# Reading a minibinder's interface with UPF0122 protein BcerKBAB4_3669

The surface covered on this Bacillus mycoides protein, BcerKBAB4_3669, consists of a short loop and neighbouring helices, where leucines and aromatic rings lie among polar and charged side chains. The binder has 72 residues. No candidate has been made or assayed; all structures and binding effects are computed.

Target: MLEKTTRMNYLFDFYQSLLTQKQRSYMSLYYLDDLSLGEIAEEFDVSRQAVYDNIKRTEAMLEEYEDKLVLLQKFQERQRLVAKLKQLLSEEEHVNEEMKQVVEAIEKLD

Starting binder: SPSDSPYSVAALLAKGIVEVILLVWQNIREAEAAGDELPEDLQDNKDKIAAYLRENVKDSPEKQAAFDEIEQ

Each candidate is compared with the parent sequence, the best design up to that point. Target residues are marked as such; all others are the binder's.

## The amino-terminal region and the loops

Is A10E, in helix 1, a help, a hindrance or neither for binding?

Prediction: a help, and it enters the parent sequence. Neither alanine nor glutamate keeps contact with the target here, so the effect is presumably indirect. Nearby, Ser5 gains a hydrogen bond to the backbone of target Phe14, and Pro6 meets target Leu71.

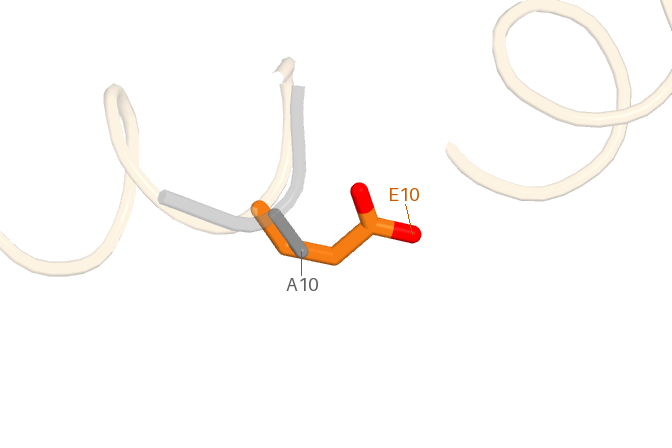
A10E, with the old side chain gray and the new one orange; target residues, blue in these close-ups, are too distant to appear. Dashes in these pictures mark polar contacts in a single prediction; the text counts only contacts that most of the models share.

Would you class the loop mutations Y7F/P39Y as affinity-enhancing, affinity-reducing or neutral?

Prediction: strongly affinity-reducing. In the parent sequence, Tyr7 rests against target Leu69 and Leu71, and Pro39 against target Thr20, Gln21 and Arg24. The candidate cannot be placed reliably on the target. Losing a hydroxyl or replacing a rigid proline with a bulky ring could each be responsible.

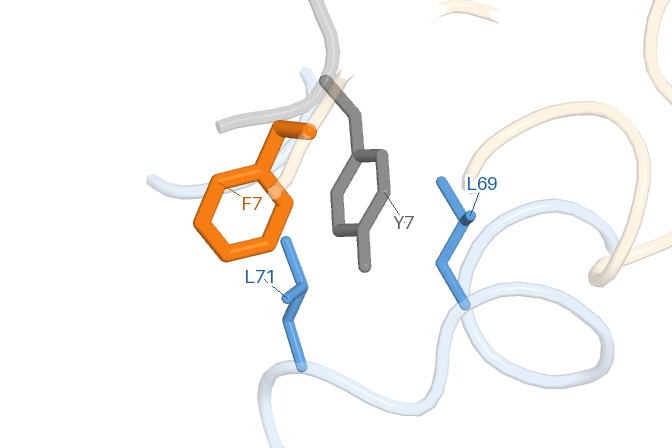
Y7F overlaid on the earlier pose, beside target Leu69 and Leu71.

## Along helix 2

Does E19K/N27T bind less or more avidly than the parent sequence?

Prediction: less avidly. Lys19 still touches target Lys68, but a like charge replaces the glutamate's salt bridge. Thr27 stays against target Met61 but loses the asparagine's hydrogen bonds to target Gln23 and the backbone of target Leu18, perhaps for lack of reach. Either loss could matter.

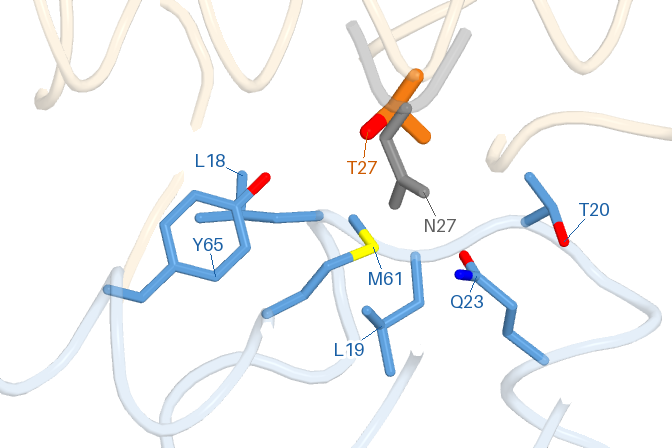
N27T with target Leu18, Leu19, Thr20, Gln23, Met61 and Tyr65.

Would A31G/K63Y, in helices 2 and 4, make binding worse or better?

Prediction: better, and both mutations are carried forward. Ala31 leans on target Thr20, which Gly31 only grazes. Asp36 now hydrogen-bonds to target Thr20 and the backbone of target Lys22, giving up its salt bridge to that lysine. Glycine may make room for this, but Tyr63, though clear of the target like the lysine before it, could also contribute.

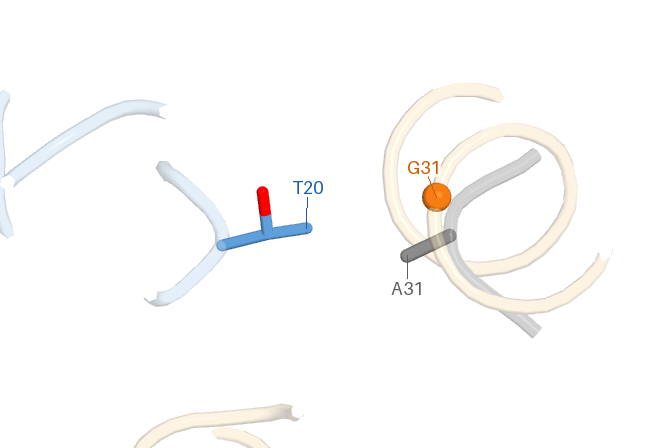
A31G beside target Thr20.

What is your verdict on R29K in helix 2: help, hindrance or neither?

Prediction: neither, really, so the parent sequence stands. The swap keeps a positive charge at a position with no lasting target contact. Asn27 gains a hydrogen bond and Glu30 a salt bridge to target Arg57, without evident benefit.

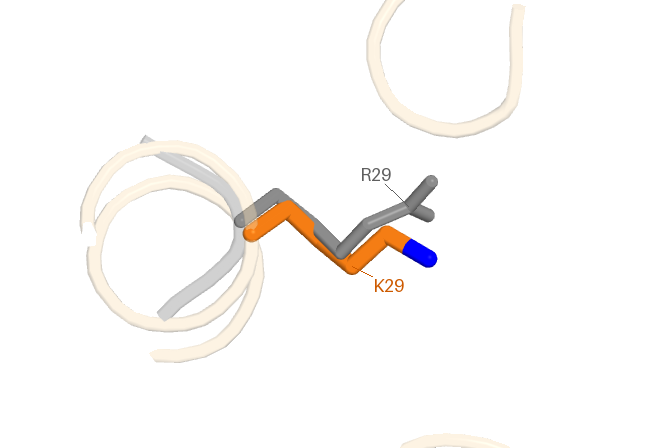
R29K, with no target residue in range.

## Loop positions 6 and 38

Are the loop mutations P6D/L38E affinity-enhancing, affinity-reducing or neutral?

Prediction: sharply affinity-reducing. Pro6 lies against target Leu71 and Leu38 against target Thr20; neither acidic replacement holds a contact. Asp36 also lets go of target Thr20. Carboxylates favor water and probably suit these nonpolar contacts poorly.

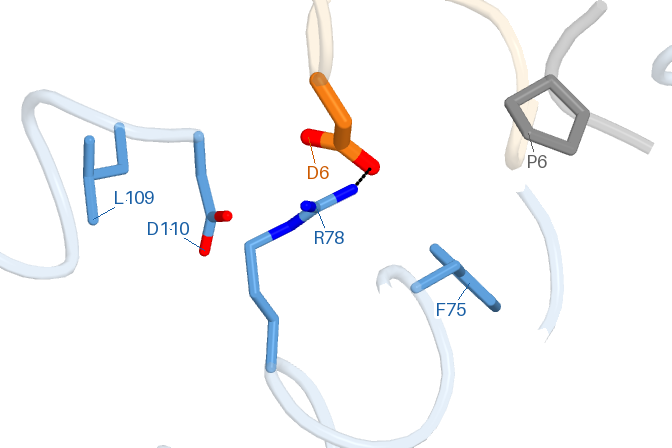
P6D with the old binder overlaid on the new pose, near target Phe75, Arg78, Leu109 and Asp110.

With L38A alone, does the binder hold the target less or more avidly?

Prediction: less avidly. Alanine no longer reaches target Thr20. Asp36 loses its hydrogen bond to the backbone of target Lys22, while forming salt bridges with target Lys22 and Arg57. This single mutation suggests that leucine's bulk helps seat the loop.

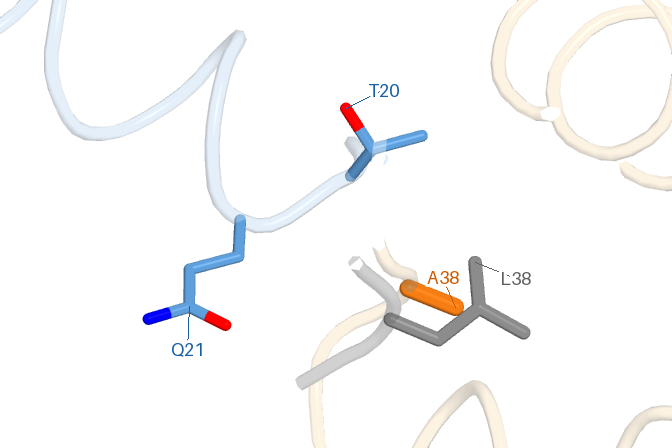
L38A beside target Thr20 and Gln21.

## Helices 1, 3 and 4 and a connecting loop

Hypothetically, would A11G in helix 1 worsen or improve binding?

Prediction: neither, and it is not kept. Glycine tends to loosen helices, but neither residue engages the target, and the missing methyl group seems tolerable.

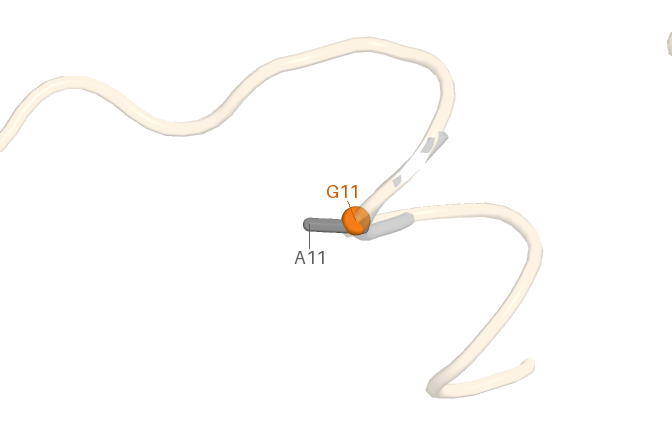
A11G, with no target residue nearby.

Does A11G/A50L, which adds a mutation in helix 3, help or hinder?

Prediction: neither, so Ala11 and Ala50 stay. Both positions remain off the interface, where the larger leucine finds no target partner.

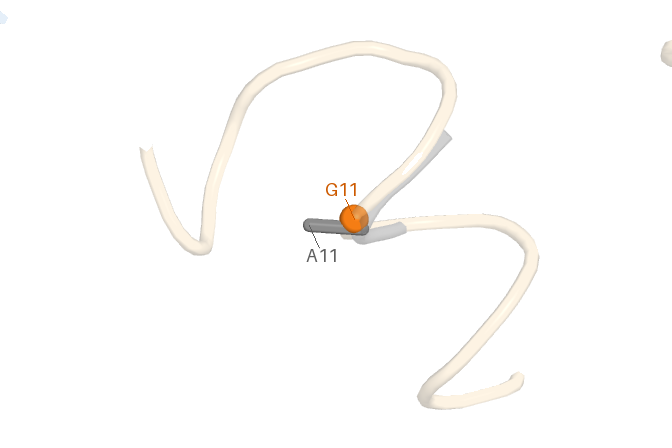
A11G in the A11G/A50L candidate, with no target residue drawn.

How would you classify the effect of A66Q, in helix 4, on affinity?

Prediction: about neutral, and the parent sequence is unchanged. Neither residue holds the target. Ser5 and Pro6 lose their contacts with target Phe14 and Leu71 at no clear cost, which suggests these are dispensable.

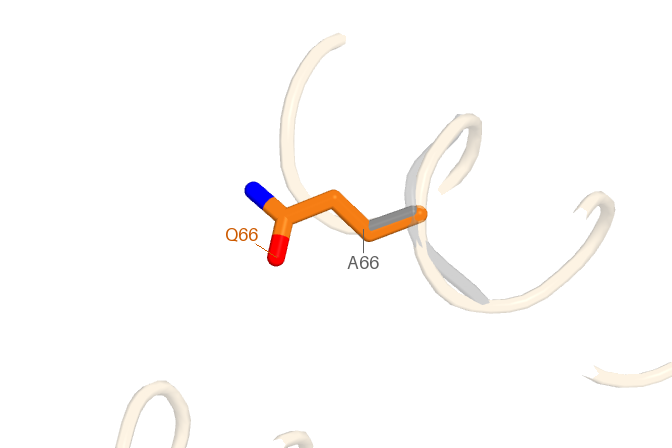
A66Q, with no target residue in range.

Does I17G/D44E, in the loop after helix 1 and in helix 3, bind less or more avidly?

Prediction: more avidly, and it becomes the parent sequence. Ile17 only brushes target Leu69, and Gly17 makes no steady contact; position 44 has none with either acid. Elsewhere, Tyr7 gains target Phe14, Val9 gains target Ser17 and Leu12 gains target Tyr15, while Pro2 and Ser5 lose contacts. A more flexible loop may let helix 1 settle differently, although neither mutation is tested alone.

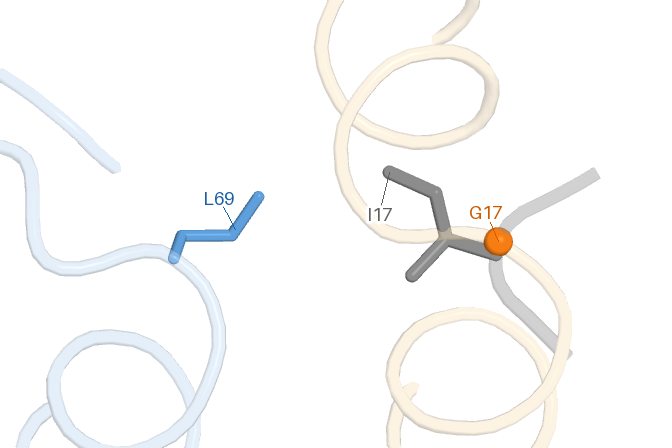
I17G beside target Leu69.

## Around the target's Ser17–Thr20 loop

Would Y7F/L42V, in the amino-terminal loop and helix 3, make binding worse or better?

Prediction: far worse. Tyr7 lies against target Phe14 and Leu71, and its backbone hydrogen-bonds to target Ser17. The binder shifts, leaving Phe7 against target Leu18 and Leu19 instead. Val42 loses the leucine's light touch on target residues 17–20 and Arg24, and Leu12 leaves target Tyr15 and Leu18. Both candidates containing Y7F fare badly, but each carries another mutation.

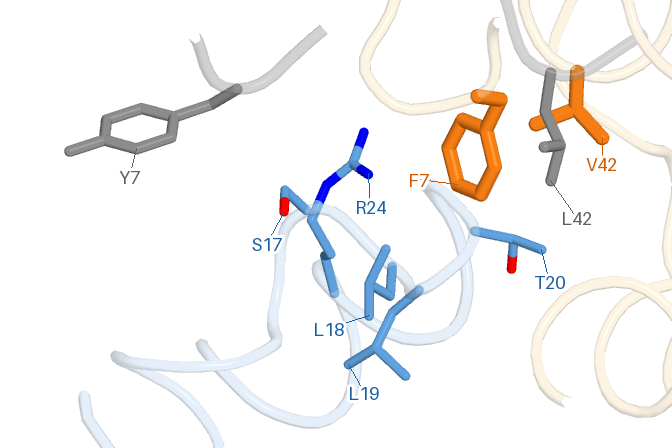
Y7F/L42V with the old binder overlaid on the new pose, near target Ser17, Leu18, Leu19, Thr20 and Arg24.

Is A14R/K15R, in helix 1, a help or a hindrance?

Prediction: a major hindrance. Lys15 lies along target Leu69 and Leu71, despite the like charge of nearby target Lys74. Arg15 meets target Leu18 instead, and position 14 has no steady contact before or after. Arginine's broad charged tip may fit this nonpolar patch poorly, though adjacent arginines could also disturb the helix.

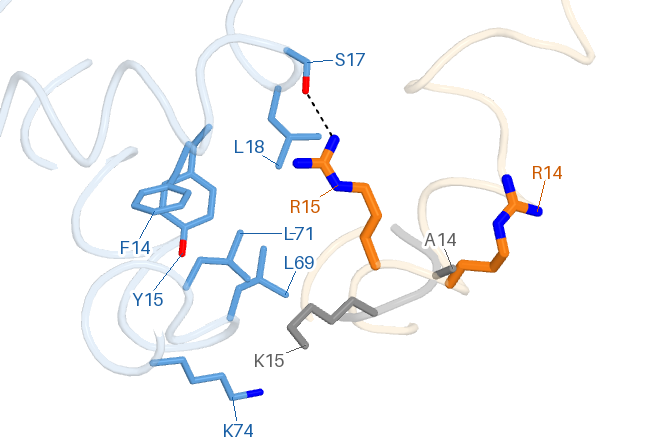
A14R/K15R with target Phe14, Tyr15, Ser17, Leu18, Leu69, Leu71 and Lys74.

Is V9A, in helix 1, affinity-enhancing, affinity-reducing or neutral?

Prediction: roughly neutral, so Val9 stays. Alanine keeps the contact with target Ser17 and adds a hydrogen bond from its own backbone, while Leu13 and Leu42 settle against target Leu18. Valine's branches appear unnecessary.

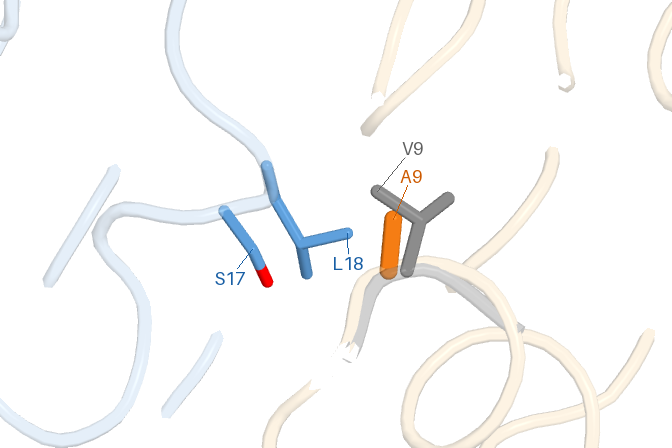
V9A beside target Ser17 and Leu18.

Does G31A/R54K, in helices 2 and 3, bind less or more avidly?

Prediction: much less avidly. The binder moves, and position 31 skims target Arg57 rather than target Thr20. Tyr7 trades target Phe14, Ser17 and Leu71 for hydrogen bonds to target Arg24 and the backbone of target Leu19. Position 54 stays off the interface. The restored methyl may crowd the site, but R54K cannot be excluded.

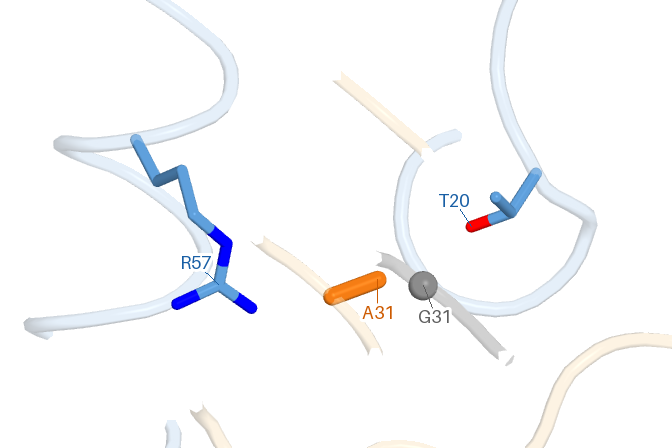
G31A with target Thr20 and Arg57.

Would L12G/G31A, in helices 1 and 2, leave binding worse or better?

Prediction: much worse. Gly12 has no side chain to cover target Tyr15 and Leu18 as leucine does, and Val9 loses target Ser17. Ala31 presses on target Thr20, while Asp36 leaves that threonine and regains its salt bridge to target Lys22. This fits the idea that alanine and Asp36 compete for space, though losing Leu12 could itself explain the decline.

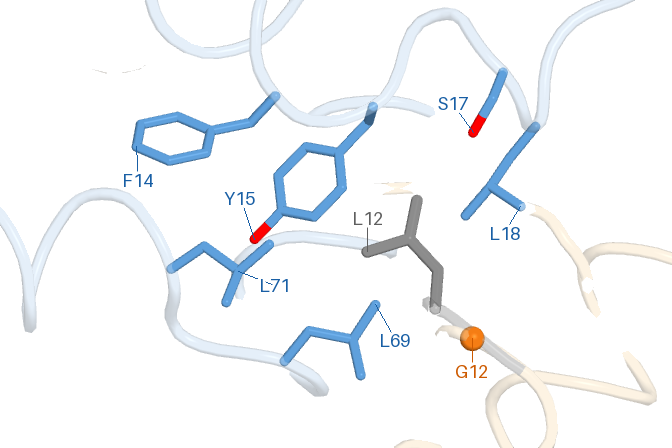
L12G with target Phe14, Tyr15, Ser17, Leu18, Leu69 and Leu71.

What is your verdict on L38I/L42S, in helix 3 and the loop before it?

Prediction: a large hindrance. Ile38 loses the leucine's contact with target Thr20, and Ser42 no longer skims the target loop. The binder shifts, taking Tyr7 away from target Phe14, Ser17 and Leu71. Isoleucine branches nearer the backbone and serine is small and polar, so either might unsettle this region.

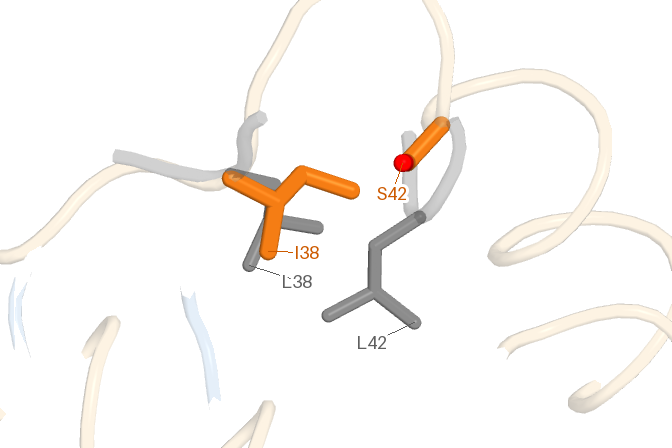
L38I/L42S with the old binder overlaid on the new pose and no target residue in range.

## What this target wants from a binder

The best design carries A10E/I17G/A31G/D44E/K63Y. It is predicted to bind far better than the starting binder, with a confidently modelled interface.

Final binder: SPSDSPYSVEALLAKGGVEVILLVWQNIREGEAAGDELPEDLQENKDKIAAYLRENVKDSPEYQAAFDEIEQ

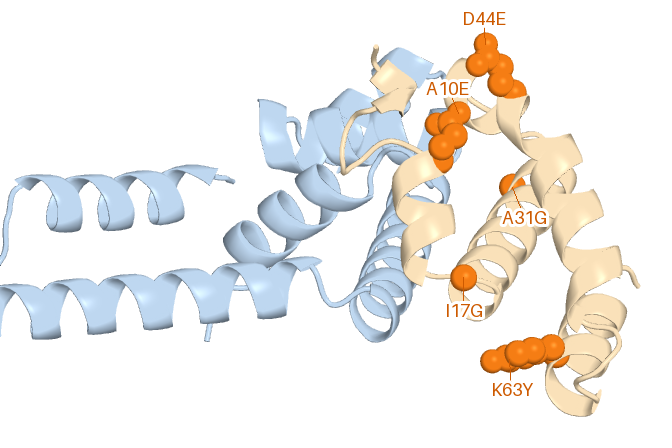
The final complex, with the target pale blue, the binder pale orange and the side chains that differ from the start as orange spheres.

The predictions favor nonpolar cover for the target's rings and leucines: Tyr7 on target Phe14 and Leu71, Leu12 on target Tyr15 and Leu18, and the carbon chain of Lys15 on target Leu69 and Leu71. Val20, Leu23 and Val24, never varied, extend this cover around target Tyr65 and Leu69. Position 9 accepts valine or alanine.

Among polar contacts, they favor an acid at 19 opposite target Lys68 and an amide at 27 for target Gln23 and the backbone of target Leu18. Around target Thr20, they favor Asp36 as a hydrogen-bond partner, leucine at 38 and proline at 39, with Leu42 close by. Glu37 adds a backbone hydrogen bond to target Gln21, and Asp41 a salt bridge to target Arg24.

The retained mutations make little direct contact, so they probably act by positioning other residues, with glycine at 17 and 31 plausibly supplying flexibility and room. The predictions argue against shrinking Leu38 and, less certainly because these mutations come in pairs, against Phe7, Gly12, Arg15, Lys19, Thr27, Ala31, Tyr39, acids at 6 and 38, isoleucine at 38 and smaller residues at 42.